Engineer: The target is a PspA-associated domain-containing protein from Actinomycetes, possibly just one domain of it: MIVRILGEGQWEVPEDAVASLNTLDDRVEQAVSQGDQAQLTLALSELLDEVRSVGTPVPDDQLADSDLILPDVDSSLSEVEGLLADSSEGLIPG

The starting design is a 64-residue minibinder: SPSPEDPAAVARLANRLIDETFSLLLGGRVADARVIFEALLADPRSRDWAEGDRPHFERKARAQ

Modelled complex:
């Protein structure tokens, strides 16, 4: 699975690591539902750190298709809320 | 000029442009994002790759 982090680049995430990302995605959804920007920033920071931890960077001199595009850690509640409005699965499919 | 294009430079520019596209889209600037995305689709060097991101683009554009 190839994940793009906006403002940063692409990471290749092993398929067996997706379950840990889904757990962290639930916390992003909770922060948005509670309208808590600080909780959102923390939840995004933890989600993106996990992607960096379990993933391998994809060099930016390659054209690789992303399976998933994640917002930057500084994303606002309204930006992330708009992204979640059309999805029952949050930011991480599956 | 028919000079060979450096594929690595093309890829780095395309990655910067797609990053800007989705950043604008997240900020609610859908029309601005679409201009850049359409430019990626118009260039044969990035078109097939940018088509792979079209489902992501349209899904997020609809959410804004």

Where does it sit?

Analyst: Its helices 1 and 3 meet the target's loop from D60 to S66 and the neighboring R4, L6, G7 and I69, reaching as far as the helix carrying L83 and D86. All the structures and binding effects here are computed, not measured.

Engineer: What does V10F do? The binder's V10, in helix 1, has no lasting target contact.

Analyst: The modelled interface improves, and this mutant becomes the running best. F10 only grazes target L63, so the contacts don't explain the gain.

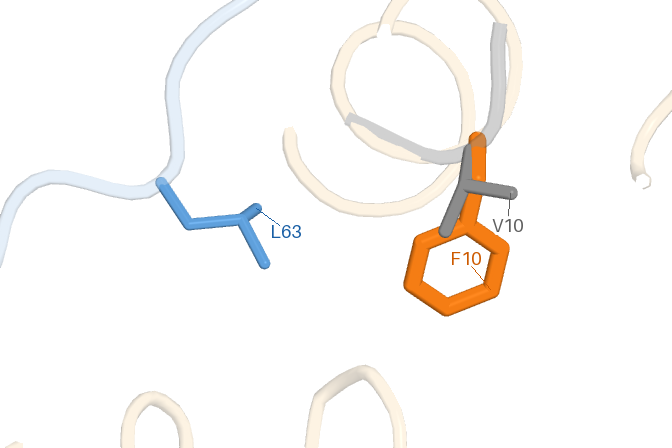
V10F near target L63, with the old side chain gray, the new one orange and the target blue. Dashes in these pictures mark polar contacts in a single prediction; the description keeps to bonds found in a majority of the models.

Engineer: In helix 3, W49 lies against target L63, A64 and D65 and hydrogen-bonds to the A64 backbone. What about W49L?

Analyst: It is expected to hurt, so W49 stays. Leucine reaches the same residues without the hydrogen bond, and new contacts elsewhere don't compensate. It probably covers the loop less well than a broad ring.

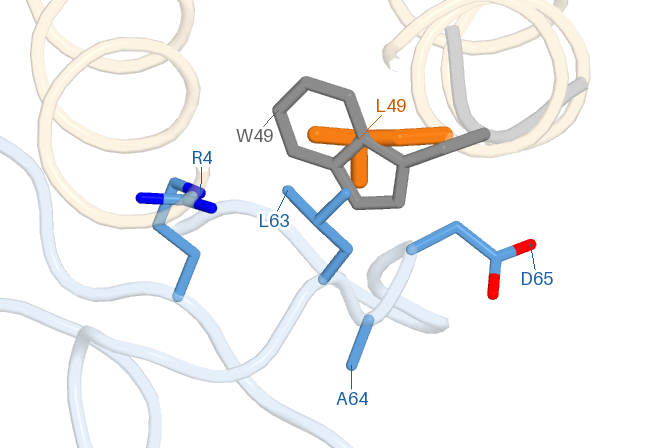
W49L with target R4, L63, A64 and D65.

Engineer: And H56N, where the helix 3 histidine rests on target I69?

Analyst: The calculation is indifferent, and H56 is kept. Asparagine hardly reaches I69, suggesting that this contact contributes little.

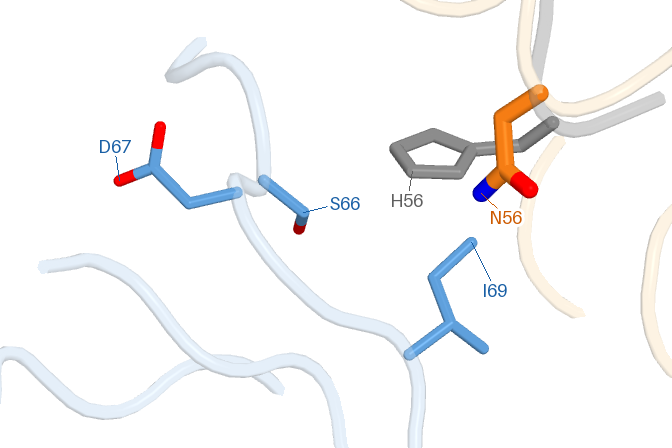
H56N with target S66, D67 and I69.

Engineer: How does W49H fare, replacing the tryptophan along target L63 to D65?

Analyst: The modelled interface deteriorates, and the edit is dropped. Histidine keeps those neighbors and trades the A64 hydrogen bond for bonds to the D65 backbone and side chain. A smaller, more polar ring seems a poor substitute for tryptophan's hydrophobic surface.

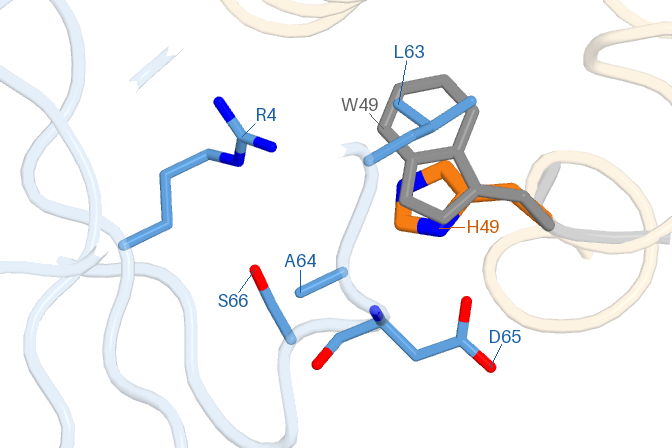
W49H with target R4 and L63 to S66.

Engineer: What about W49F, against that same stretch?

Analyst: The prediction is about level, so tryptophan remains. Phenylalanine contacts target L63 and A64 with no hydrogen bond. Taken with leucine and histidine, this suggests that a large hydrophobic aromatic matters more than the bond.

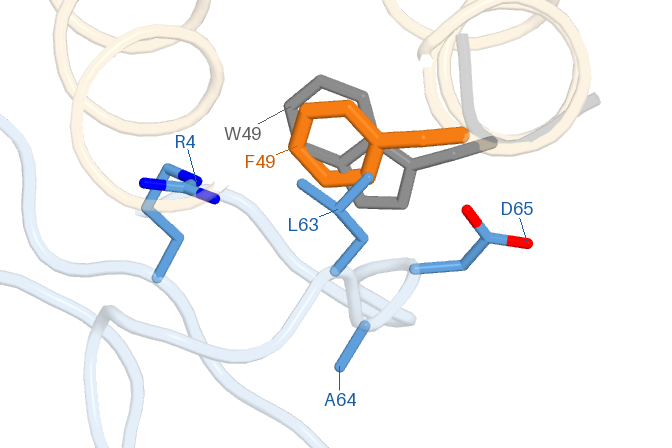
W49F with target R4, L63, A64 and D65.

Engineer: In helix 1, A8 just brushes target D61. What happens with A8H?

Analyst: The modelled interface is essentially no better or worse, and A8 stays. Histidine leans on D61 and hydrogen-bonds to it, perhaps only replacing bonds that both would make with water.

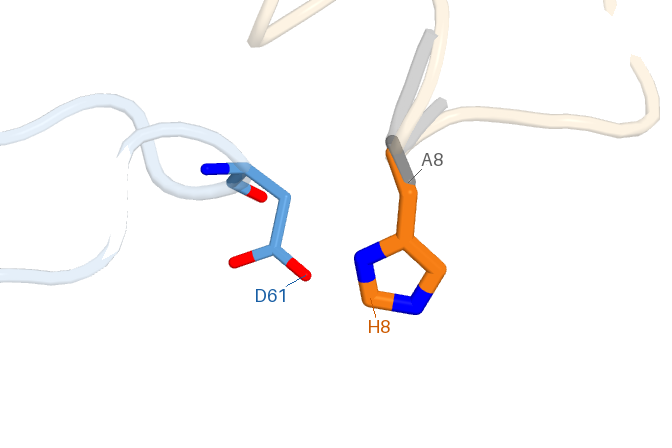
A8H with target D61.

Engineer: N15, in helix 1, hydrogen-bonds to target R4 and the backbones of D60 and Q62. How about N15I?

Analyst: That mutant is strongly disfavored by the calculation and is discarded. Isoleucine touches target D60 and L63, but its side chain cannot hydrogen-bond. Asparagine's amide both donates and accepts, so removing it likely leaves polar target groups without a partner.

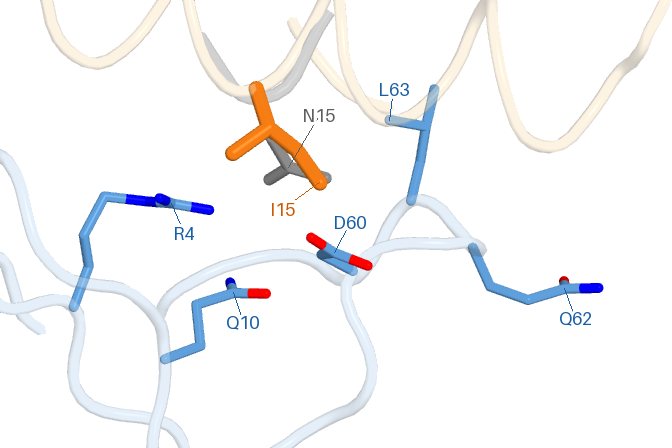
N15I with target R4, Q10, D60, Q62 and L63.

Engineer: What does F10L do, given the ring's marginal contact with target L63?

Analyst: The modelled interface deteriorates sharply, so F10 is retained. Leucine has no persistent target contact, but losing so little doesn't account for the drop. The ring might support the binder's own fold, though that is a guess.

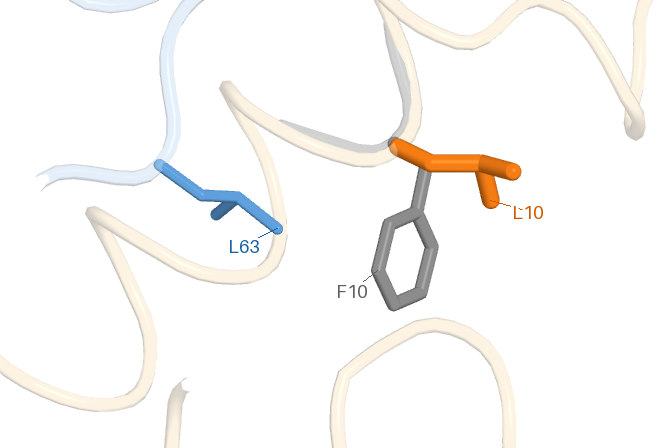
F10L with target L63.

Engineer: And R12A? This helix 1 arginine lies against target D60 and D61, with a backbone-to-backbone hydrogen bond to D60.

Analyst: It is expected to be neutral and isn't adopted. Alanine loses the packing but keeps the backbone bond, so the long side chain appears dispensable.

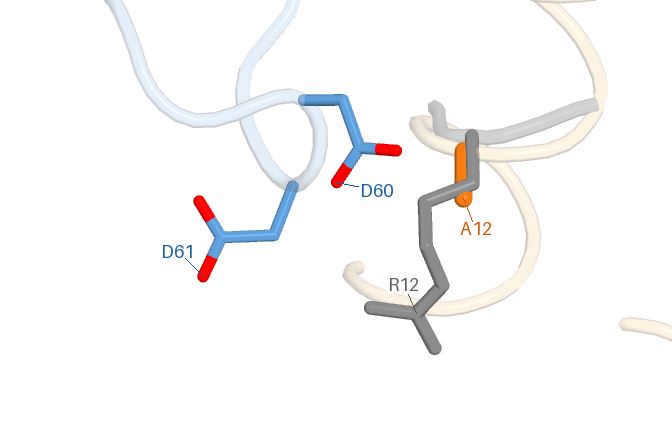
R12A with target D60 and D61.

Engineer: D53, in helix 3, only skims target S66 and I69. What comes of D53Y?

Analyst: The calculation favors it, and it joins V10F in the running best. Tyrosine fits against target D65, S66 and I69, and hydrogen-bonds to R4, S66 and the backbones of A64 and S66. Binder D19 also gains a salt bridge to R4. The ring plausibly fills unused space while removing a negative charge beside an acidic loop.

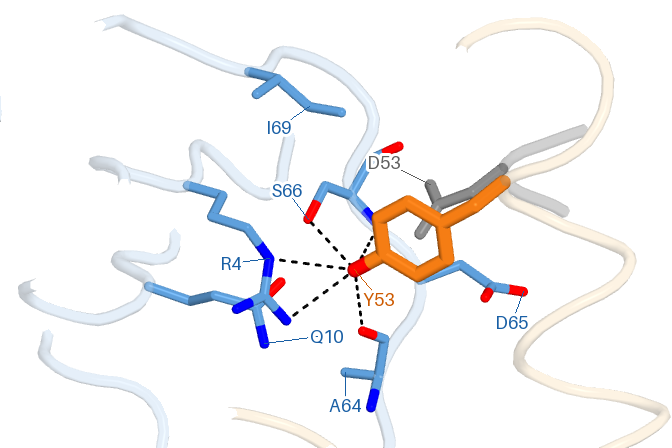
D53Y with target R4, Q10, A64, D65, S66 and I69.

Engineer: Then Y53S, exchanging that ring and its network for a small side chain with a hydroxyl?

Analyst: It is expected to hurt badly, and Y53 stays. Serine makes no stable target contact, and binder A11 and W49 lose some contact with the loop. Apparently neither a hydroxyl nor the absence of charge is enough without reach and bulk.

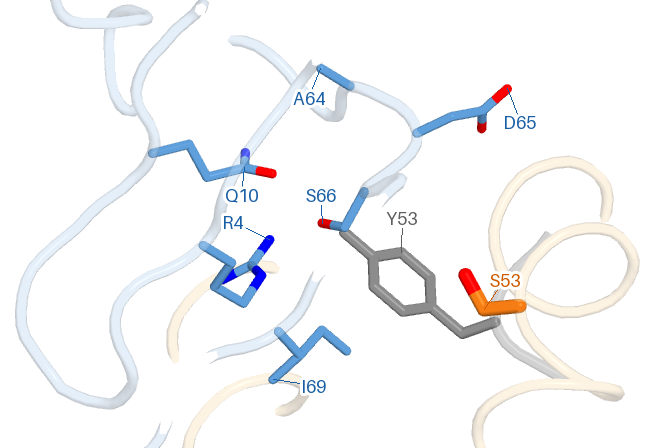
Y53S with target R4, Q10, A64, D65, S66 and I69.

Engineer: R45 sits in a binder loop, scarcely reaching target L63. What about R45K?

Analyst: The prediction hardly moves, leaving the running best unchanged. Lysine keeps the charge and is just as peripheral, which probably explains it.

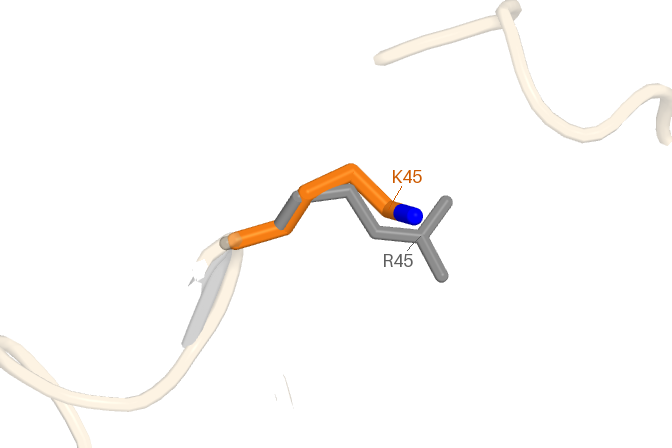
R45K, with no target residue near enough to draw.

Engineer: How do D19N and F22A fare together in helix 1? D19 has the salt bridge to target R4, contacts L6 and G7, and hydrogen-bonds to the G7 backbone. F22 rests on target L6 and I69.

Analyst: The pair is heavily disfavored by the calculation, and neither is kept. N19 lacks the salt bridge and shifts to target G7 and E8, bonding to the E8 backbone. A22 only grazes L6 and G7, and binder W49 and Y53 lose some loop contacts. Lost charge, lost hydrophobic surface or both could be responsible.

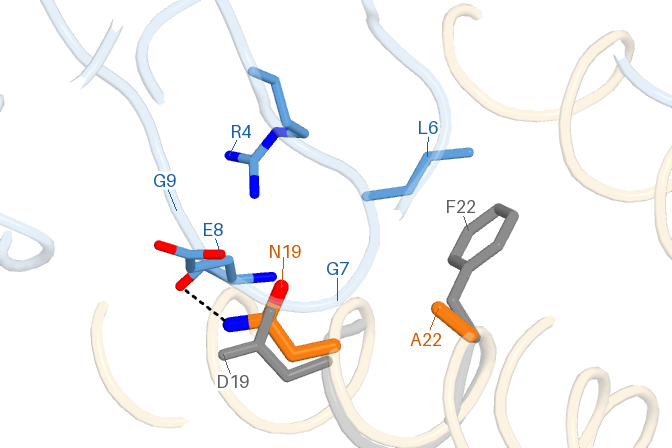
D19N and F22A with target R4 and L6 to G9, the old binder overlaid on the new pose.

Engineer: Back at the loop arginine on the fringe of target L63, what does R45L do?

Analyst: The modelled interface holds about level, and R45 remains. Leucine also just brushes L63, so this position seems too remote for its chemistry to matter much.

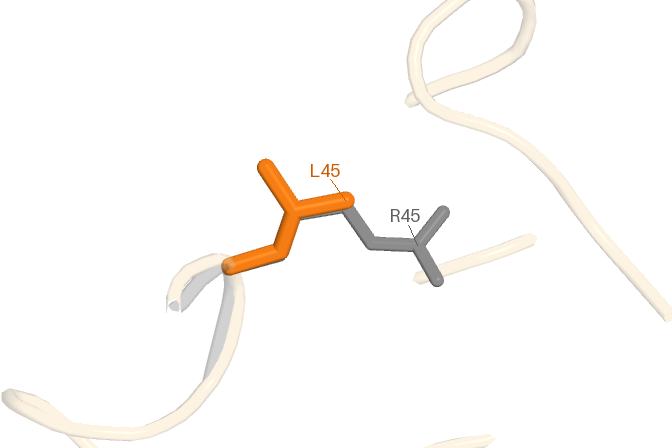
R45L, with no target residue within drawing range.

Engineer: What about Y53F? The tyrosine bonds to target R4, A64 and S66 and lies against D65, S66 and I69.

Analyst: The calculation has no clear preference, so tyrosine is kept. Phenylalanine loses the hydrogen bonds and the D65 contact but still covers S66 and I69. Set beside aspartate and serine, this points to the ring as the main contribution.

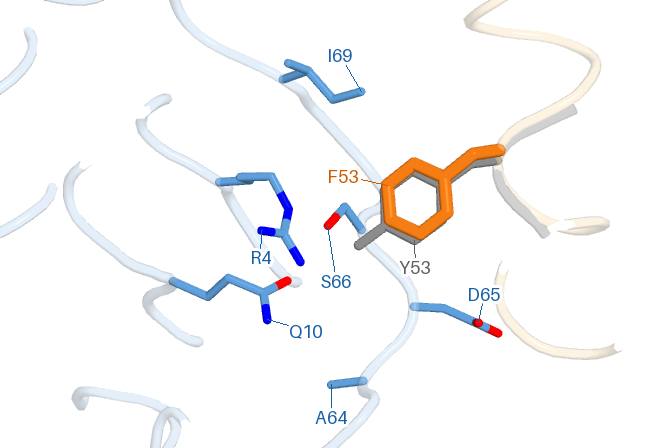
Y53F with target R4, Q10, A64, D65, S66 and I69.

Engineer: And P7T with K60R? P7, in helix 1, has no regular target contact, while K60, in helix 3, leans on target L83.

Analyst: Together they are expected to help, and both enter the running best. T7 still doesn't engage the target. R60 keeps L83, adds contact with I69 and hydrogen-bonds to its backbone, while binder A63 settles against target D86. Arginine's longer reach is a plausible cause, but neither edit appears alone, so the credit can't be assigned.

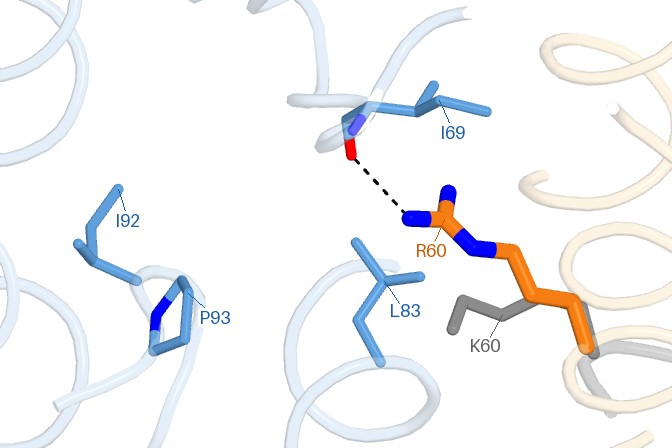
K60R with target I69, L83, I92 and P93.

Engineer: The binder's A8 now sits against target D61. What does A8L do?

Analyst: It makes no appreciable predicted difference and isn't carried forward. Leucine also contacts D61, and binder R12 gains a salt bridge to it. As with histidine, extra bulk here seems to add little.

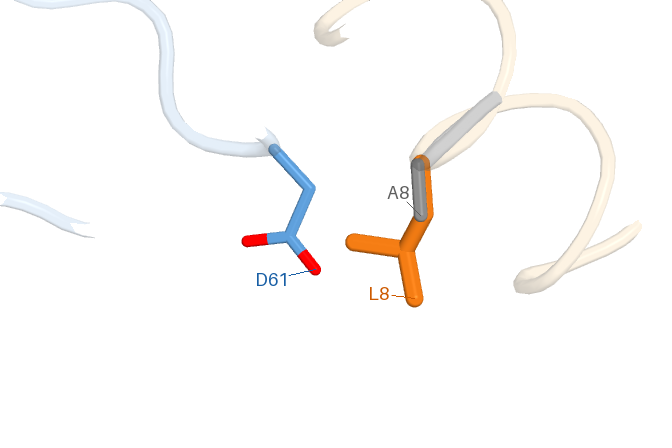
A8L with target D61.

Engineer: Which design comes out best overall?

Analyst: The one carrying P7T, V10F, D53Y and K60R. Its interface is confidently modelled, and the calculation favors it far above the start: SPSPEDTAAFARLANRLIDETFSLLLGGRVADARVIFEALLADPRSRDWAEGYRPHFERRARAQ

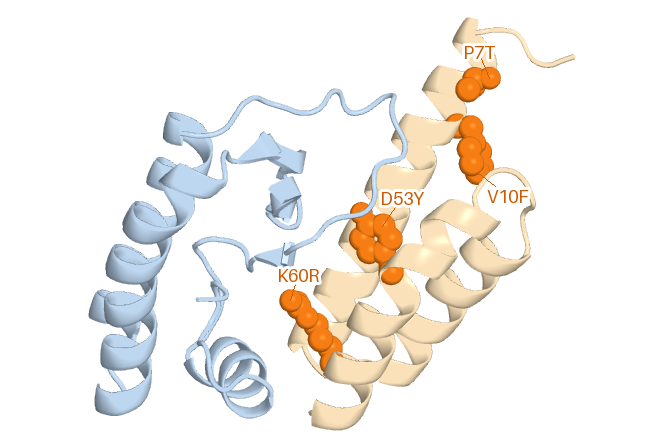
The final complex, with the target pale blue, the binder pale orange and the side chains changed by P7T, V10F, D53Y and K60R as orange spheres.

Engineer: So what does this target want from a binder?

Analyst: The predictions favor large aromatics on helix 3 against the target's L63 to S66 loop and I69: tryptophan or phenylalanine at binder position 49, and tyrosine or phenylalanine at 53. On helix 1 they favor N15, whose amide links target R4 to the loop backbone, and F10, for reasons the contacts leave open. They also support keeping the acidic D19 by target R4 together with the hydrophobic F22 over L6 and I69, and prefer binder R60 in combination with T7.

Binder positions 8, 12, 45 and 56 tolerate the substitutions tried. The calculation argues against leucine at 10, leucine or histidine at 49, isoleucine at 15, a short polar residue at 53, and giving up D19 and F22 together.